Designing a minibinder against an archaeal adenosylmethionine decarboxylase

Histidine is the signature residue of this site. It recurs across a set of beta strands on archaeal adenosylmethionine decarboxylase, an enzyme of polyamine synthesis, and its ring can both pack against side chains and form hydrogen bonds. The binder facing it has 63 residues and presents two helices joined by a loop.

Target sequence: MKSMRPMSSTSDGKGLIPRGFHVHVDCVGYIPPATDDHSWILELMREAVRNSHAREVHAHVVPFDGSVSPPGFAAVVLIDESHVTAHCYSDRGLLAIDAFTCGKTKPENIIDYLLQSLLAKIPTLQVVNRNHTARFLHDYSIESS

Starting binder: SLEDLADRYRNIARLYPSELQAQFILSMLEDVARQSDAPEEERERVLAAIERMRREVEERFAQ

Folding the sequences together gives this model.
């Protein structure tokens, strides 16, 4: 037995393997460190992906100027079958980041790199919520392509 | 390709429990499509698909 192969009736004896993992973090106390903070955040996300050795496929950020919606930004970095996102409402000091990954890259590695850099640059930033969720994507009743 | 990218954005938008966040993801895709150097026919198909995706999001949250 390769350390574990339970199909037991215990709380974790499902025999299902999640397809991916999702980490989301909510922060308060965000203060833009520069007027083009959205670009800096996107580049930090790209750096976190490189540090995790995942392969970047695409990166994009859209700032909101406050004319139609509250000021802030939304950013995405795509990795093979995975992604990293950030949403910011800078008017309210809110920053939400998440990473969803499949395969070898662990989303907490991307998130931890981001948080370390963010907390160093933005001393008022405070994590108020963090969740790690297994995403069940396997349909064990259907084996079609 | 731009259509492959659109499929990726659609899947991300489907993961969000907030209509506002899902629509922002689709707006990011729209911005990407407008800036793309893909053939005009592909860009037009993606822009039309975005409108359908927006309606799908609206319907999901209209309950």

Every structure and outcome here comes from prediction, not measurement. Mutations are always in the binder, and each variant is made from and compared with the incumbent, the best design so far.

Q: Would you expect L5H, in helix 1, to help this binder engage the target?

A: No, it is predicted to hinder engagement. Binder L5 rests against target H58, and with histidine there the complex cannot be modelled reliably. A more polar ring may be a poorer partner for H58 than leucine. The starting design remains the incumbent.

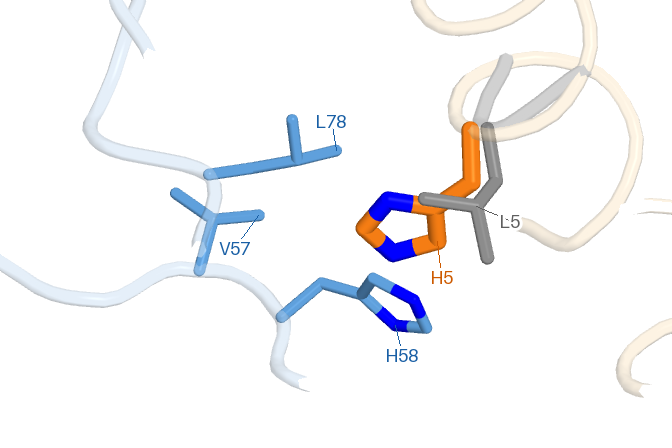
L5H laid onto the earlier pose, with the old side chain gray, the new one orange, and target V57, H58 and L78 blue. Here and below, any dashes link polar atoms that lie close in one sampled model; a bond that most other predictions lack is treated as absent in the text.

Q: Is I12Y, further along helix 1, bad news for binding?

A: Yes, predicted binding suffers. Binder I12 sits against target H83, whereas the tyrosine variant finds no convincing placement. The larger ring probably overfills a space suited to a compact hydrophobic side chain.

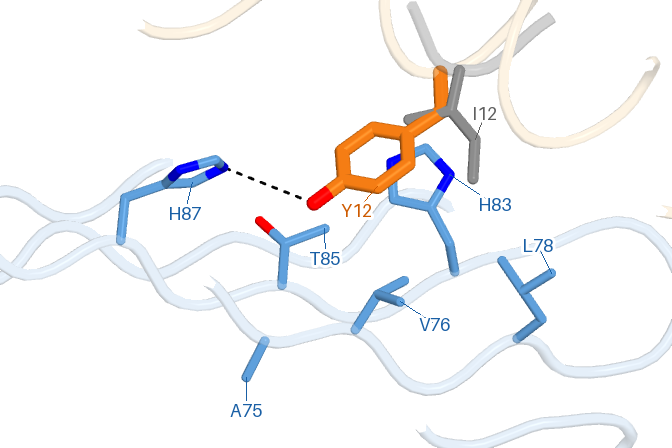
I12Y beside target V76, L78, H83 and T85.

Q: If we introduced M28Q in helix 2, should we expect the binder to improve?

A: No, expect a decline. Binder M28 lies across target H60, V62, A74, A75 and V76, and the variant has no dependable pose. Glutamine has similar reach, but its amide likely loses water without compensation on this mostly nonpolar patch.

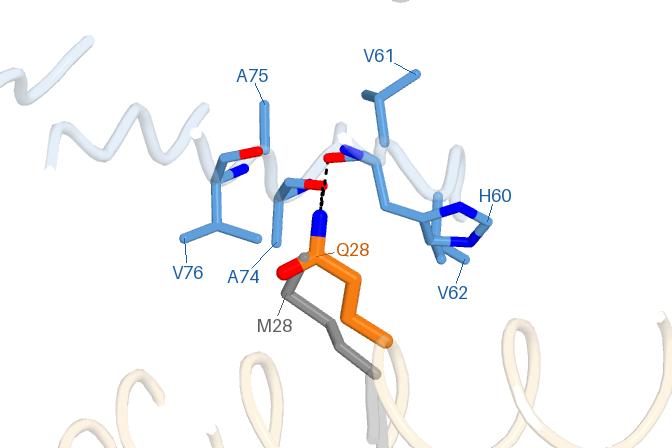
M28Q among target H60, V62, A74, A75 and V76.

Q: Does Q35E, later in helix 2, leave affinity intact?

A: Yes, predicted affinity is about the same. Either side chain only grazes target H60, which may be why the charge matters little. Binder L20 and Q21 pick up contacts with target Y89 and H87, respectively, without evident benefit. The incumbent keeps Q35.

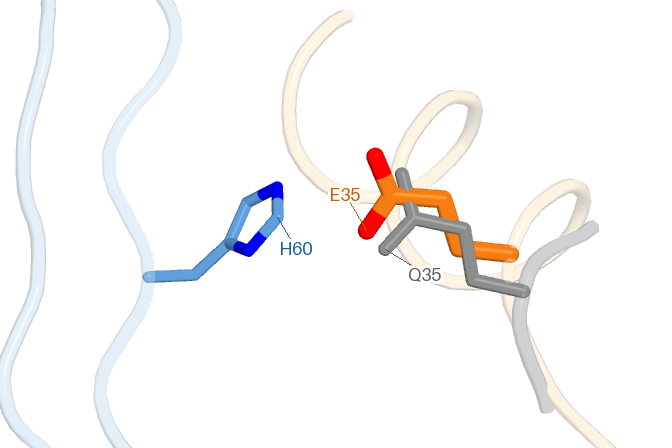
Q35E near target H60.

Q: After Y9R in helix 1 and V32N in helix 2, how well does this binder bind?

A: Far less well than before, the prediction says. Binder Y9 hydrogen-bonds to target H58 and leans on H58 and V76, while binder V32 meets target H58 and H60. The variant cannot be placed with confidence. Lost nonpolar packing around H58 is a plausible cause, though the blame cannot be divided.

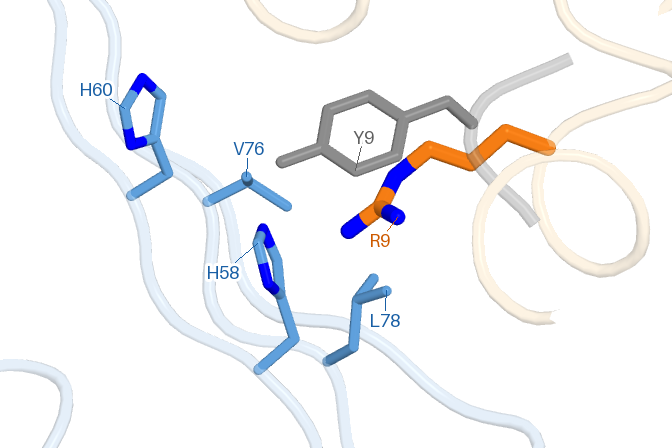
Y9R laid onto the earlier pose, with target H58, H60, V76 and L78.

Q: Is binding impaired by L15A, at the end of helix 1?

A: No, predicted binding is preserved. Binder L15 only brushes target H83 and R135, and alanine makes no lasting contact. There is apparently little to lose by shortening it, and the incumbent stands.

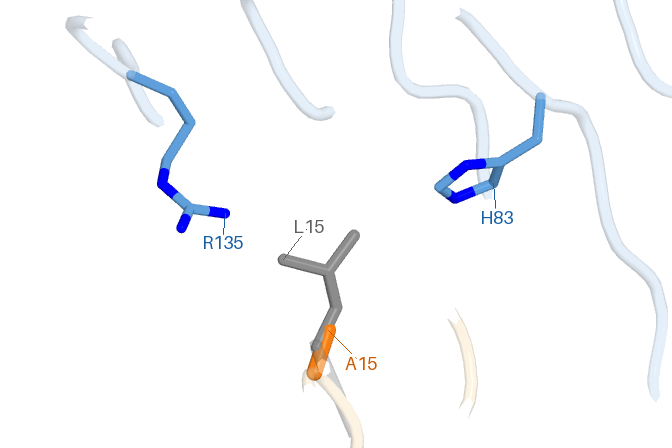
L15A near target H83 and R135.

Q: Would you expect L15M to help this binder engage the target?

A: Yes, it is predicted to help. Where leucine hardly reaches the surface, methionine settles against target H22, H83 and F100. Its longer, flexible chain and polarizable sulfur plausibly suit these aromatic rings. Binder L20 also gains contact with target Y89. This variant becomes the incumbent.

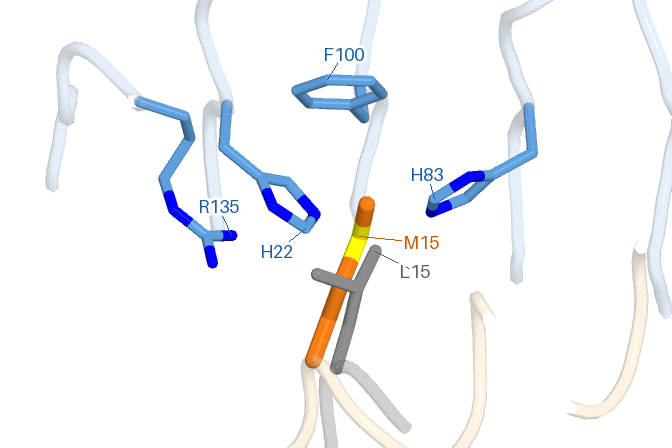
L15M with target H22, H83, F100 and R135.

Q: Is R8V in helix 1, together with Q21P in helix 2, bad news for binding?

A: Yes, modelled binding suffers. Binder R8 lies along target L78 and E81 and hydrogen-bonds to the backbone of D80 and S82; valine keeps only the L78 contact. Binder position 21 skims target H87 and Y89 either way, though proline loses a faint touch on A96 and might disturb the helix. Either mutation could contribute, and neither is kept.

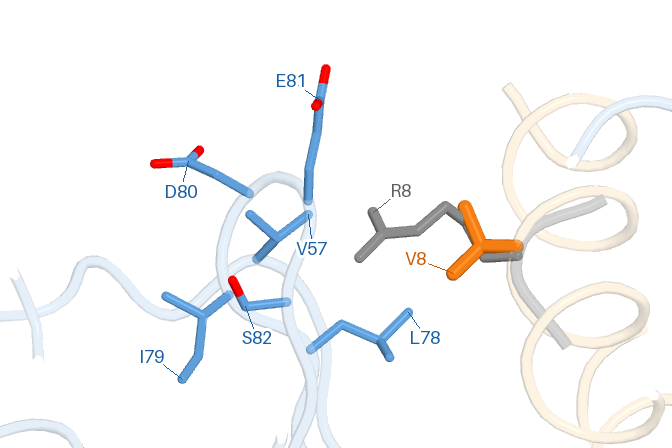
R8V beside target L78, D80, E81 and S82.

Q: If we introduced R8E and M15Q, should we expect the binder to improve?

A: No, expect a decline. Like valine, glutamate retains only target L78. It cannot donate arginine's hydrogen bonds and may be repelled by target D80 and E81. Binder Q15 only loosely touches target R135 and the rings that methionine covers. Both changes thin the interface, so their costs cannot be separated.

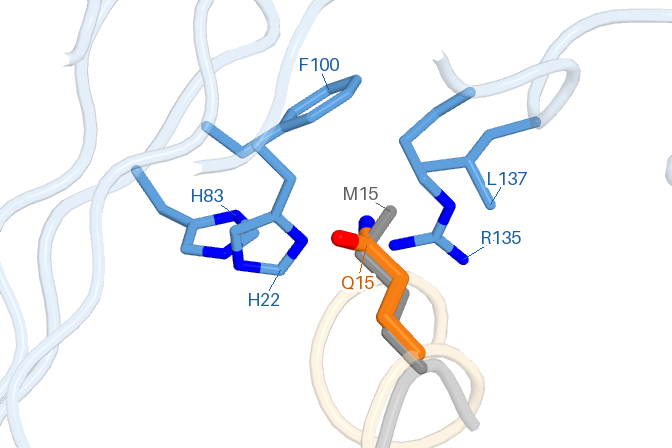
M15Q with target H22, H83, F100 and R135.

Q: Does M28R leave affinity intact?

A: No, predicted affinity drops sharply. No trustworthy pose remains once arginine replaces the methionine covering the target patch around V62, A74 and V76. As with glutamine, burying a polar group is the likely problem, here aggravated by charge and bulk.

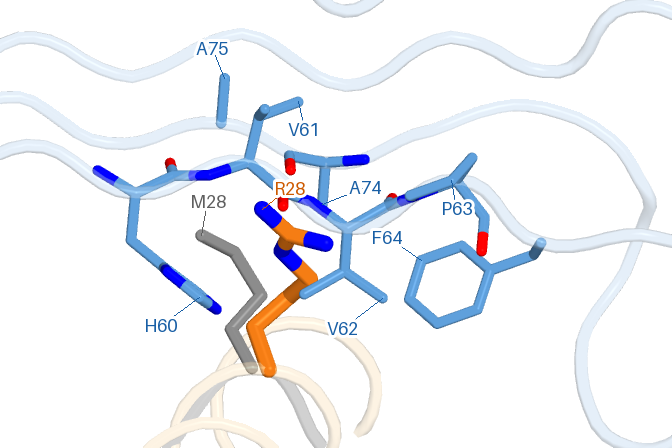
M28R laid onto the earlier pose, with target H60, V62, F64 and A74.

Q: After M15D and V32Y, how well does this binder bind?

A: It is expected to bind about as well as before. Binder D15 gives up the packing against target H22, H83 and F100 but forms a salt bridge with target R135. Binder Y32 meets target H58 and H60, as valine does. The salt bridge may offset the lost packing, although tyrosine's share is unknown. The incumbent keeps M15 and V32.

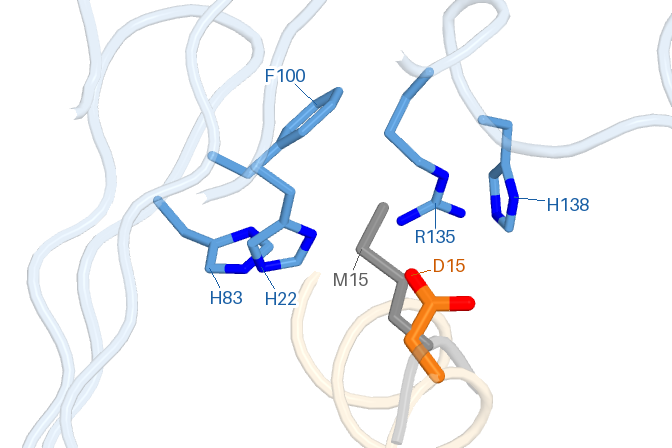
M15D with target H22, H83, F100 and R135.

Q: Is binding impaired by L5H now that the incumbent carries M15?

A: Yes, it is predicted to be impaired. This time the complex can be modelled, and binder H5 touches target H58 just as leucine does. The contacts do not explain the loss, but leucine is preferred in both backgrounds.

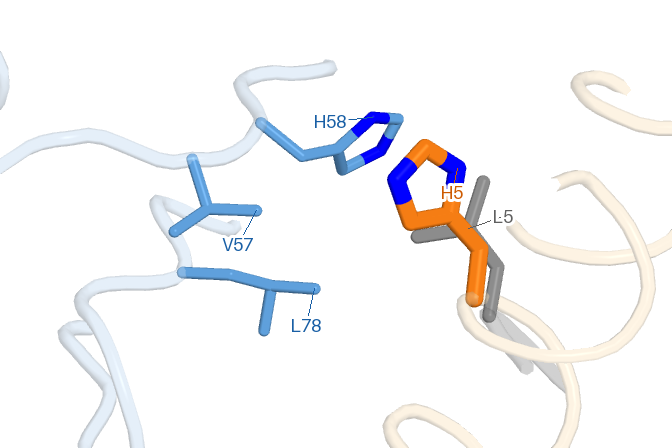
L5H beside target V57, H58 and L78.

Q: Would you expect V32I to help this binder engage the target?

A: No, modelled engagement seems unaffected. Isoleucine keeps valine's contact with target H60 and loses the one with H58. Together with the tyrosine variant, this suggests that the position accepts several side chains offering nonpolar surface. V32 stays.

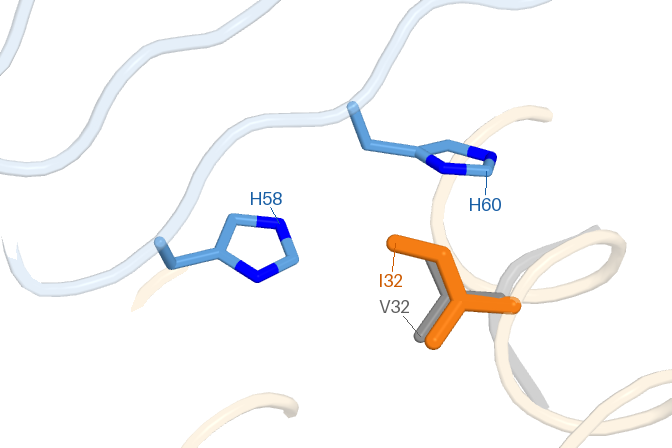
V32I beside target H58 and H60.

Q: Is Y16Q in the loop, together with F24N in helix 2, bad news for binding?

A: No, good news: predicted binding rises greatly. In the incumbent, binder Y16 rests on target H87 and hydrogen-bonds to T85, H87 and D98; glutamine keeps just a hydrogen bond to H87. Binder F24 contacts target F64, S69, H87 and Y89, while asparagine stays against F64 and hydrogen-bonds to S69. Elsewhere, binder I12 gains target L78, and binder L20 gains target P70.

Losing contacts does not explain such a gain. Perhaps replacing two bulky rings with smaller amides lets the binder seat better, but neither mutation can be credited alone. Both pass into the new incumbent.

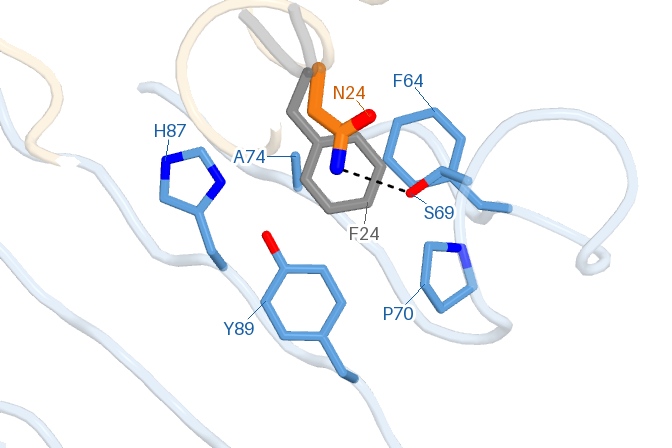
F24N among target F64, S69, P70, H87 and Y89.

Q: If we introduced Y9H and N24V, should we expect the binder to improve?

A: No, expect a steep decline. Binder H9 makes no steady contact, giving up tyrosine's hydrogen bond to target H58 and its packing against H58 and V76. Binder V24 touches target F64 and H87 but cannot hydrogen-bond to S69. Histidine's shorter reach and valine's lack of a polar group could both matter.

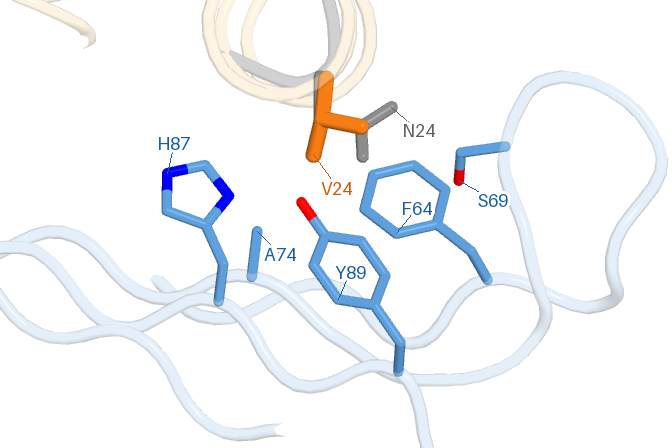
N24V among target F64, S69, H87 and Y89.

Q: Do M28I and V32N together leave affinity intact?

A: No, computed affinity falls a long way. Binder M28 covers its largely nonpolar patch and V32 rests on target H60, but the variant has no reliable placement. Branched isoleucine may fit poorly where methionine extends, and asparagine may be too polar. Neither is tested alone, and neither is kept.

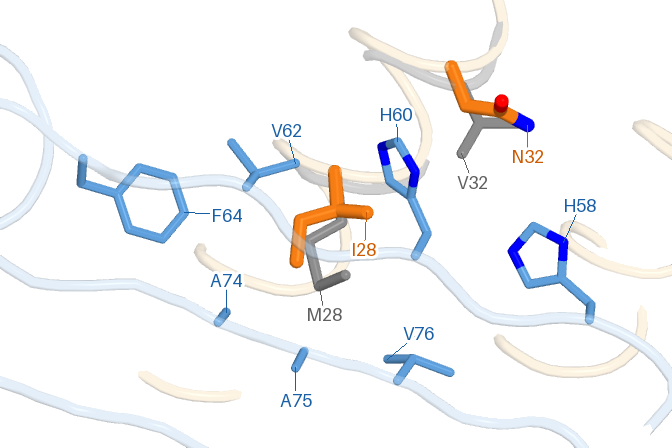
M28I and V32N laid onto the earlier pose, with target H58, H60, V62, A74 and V76.

The best design carries L15M, Y16Q and F24N. Its interface is modelled with confidence, and it is predicted to bind far better than the start.

Final binder: SLEDLADRYRNIARMQPSELQAQNILSMLEDVARQSDAPEEERERVLAAIERMRREVEERFAQ

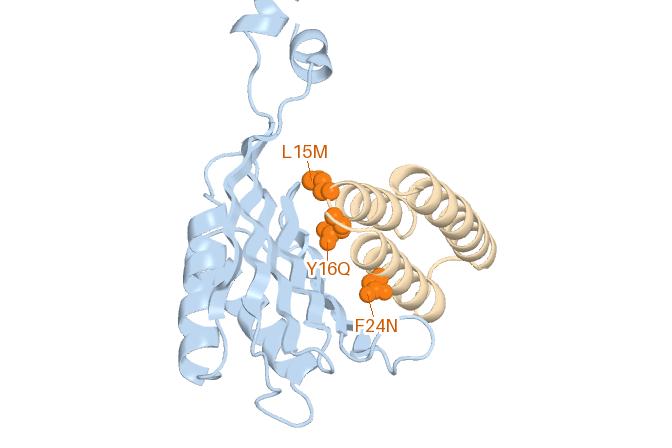
The final complex, with the target pale blue, the binder pale orange, and the side chains changed by L15M, Y16Q and F24N as orange spheres.

On helix 1, the predictions favor leucine at binder position 5 and tyrosine at 9 against target H58, arginine at 8 to reach the backbone of target D80 and S82, and compact isoleucine at 12 against target L78 and H83. Methionine at 15 suits the target's H22, H83 and F100 rings, with aspartate toward target R135 a possible alternative, seen only alongside V32Y.

In the loop and helix 2, they favor the amide pair Q16 and N24, hydrogen-bonding to target H87 and S69, methionine at 28 across the target's nonpolar patch, and some nonpolar surface at 32 beside target H60. They argue against histidine at 5, a bulky ring at 12, and polar or charged side chains at 28. On the less direct evidence of paired mutations, they also discourage replacing R8 or Y9, or putting asparagine at 32.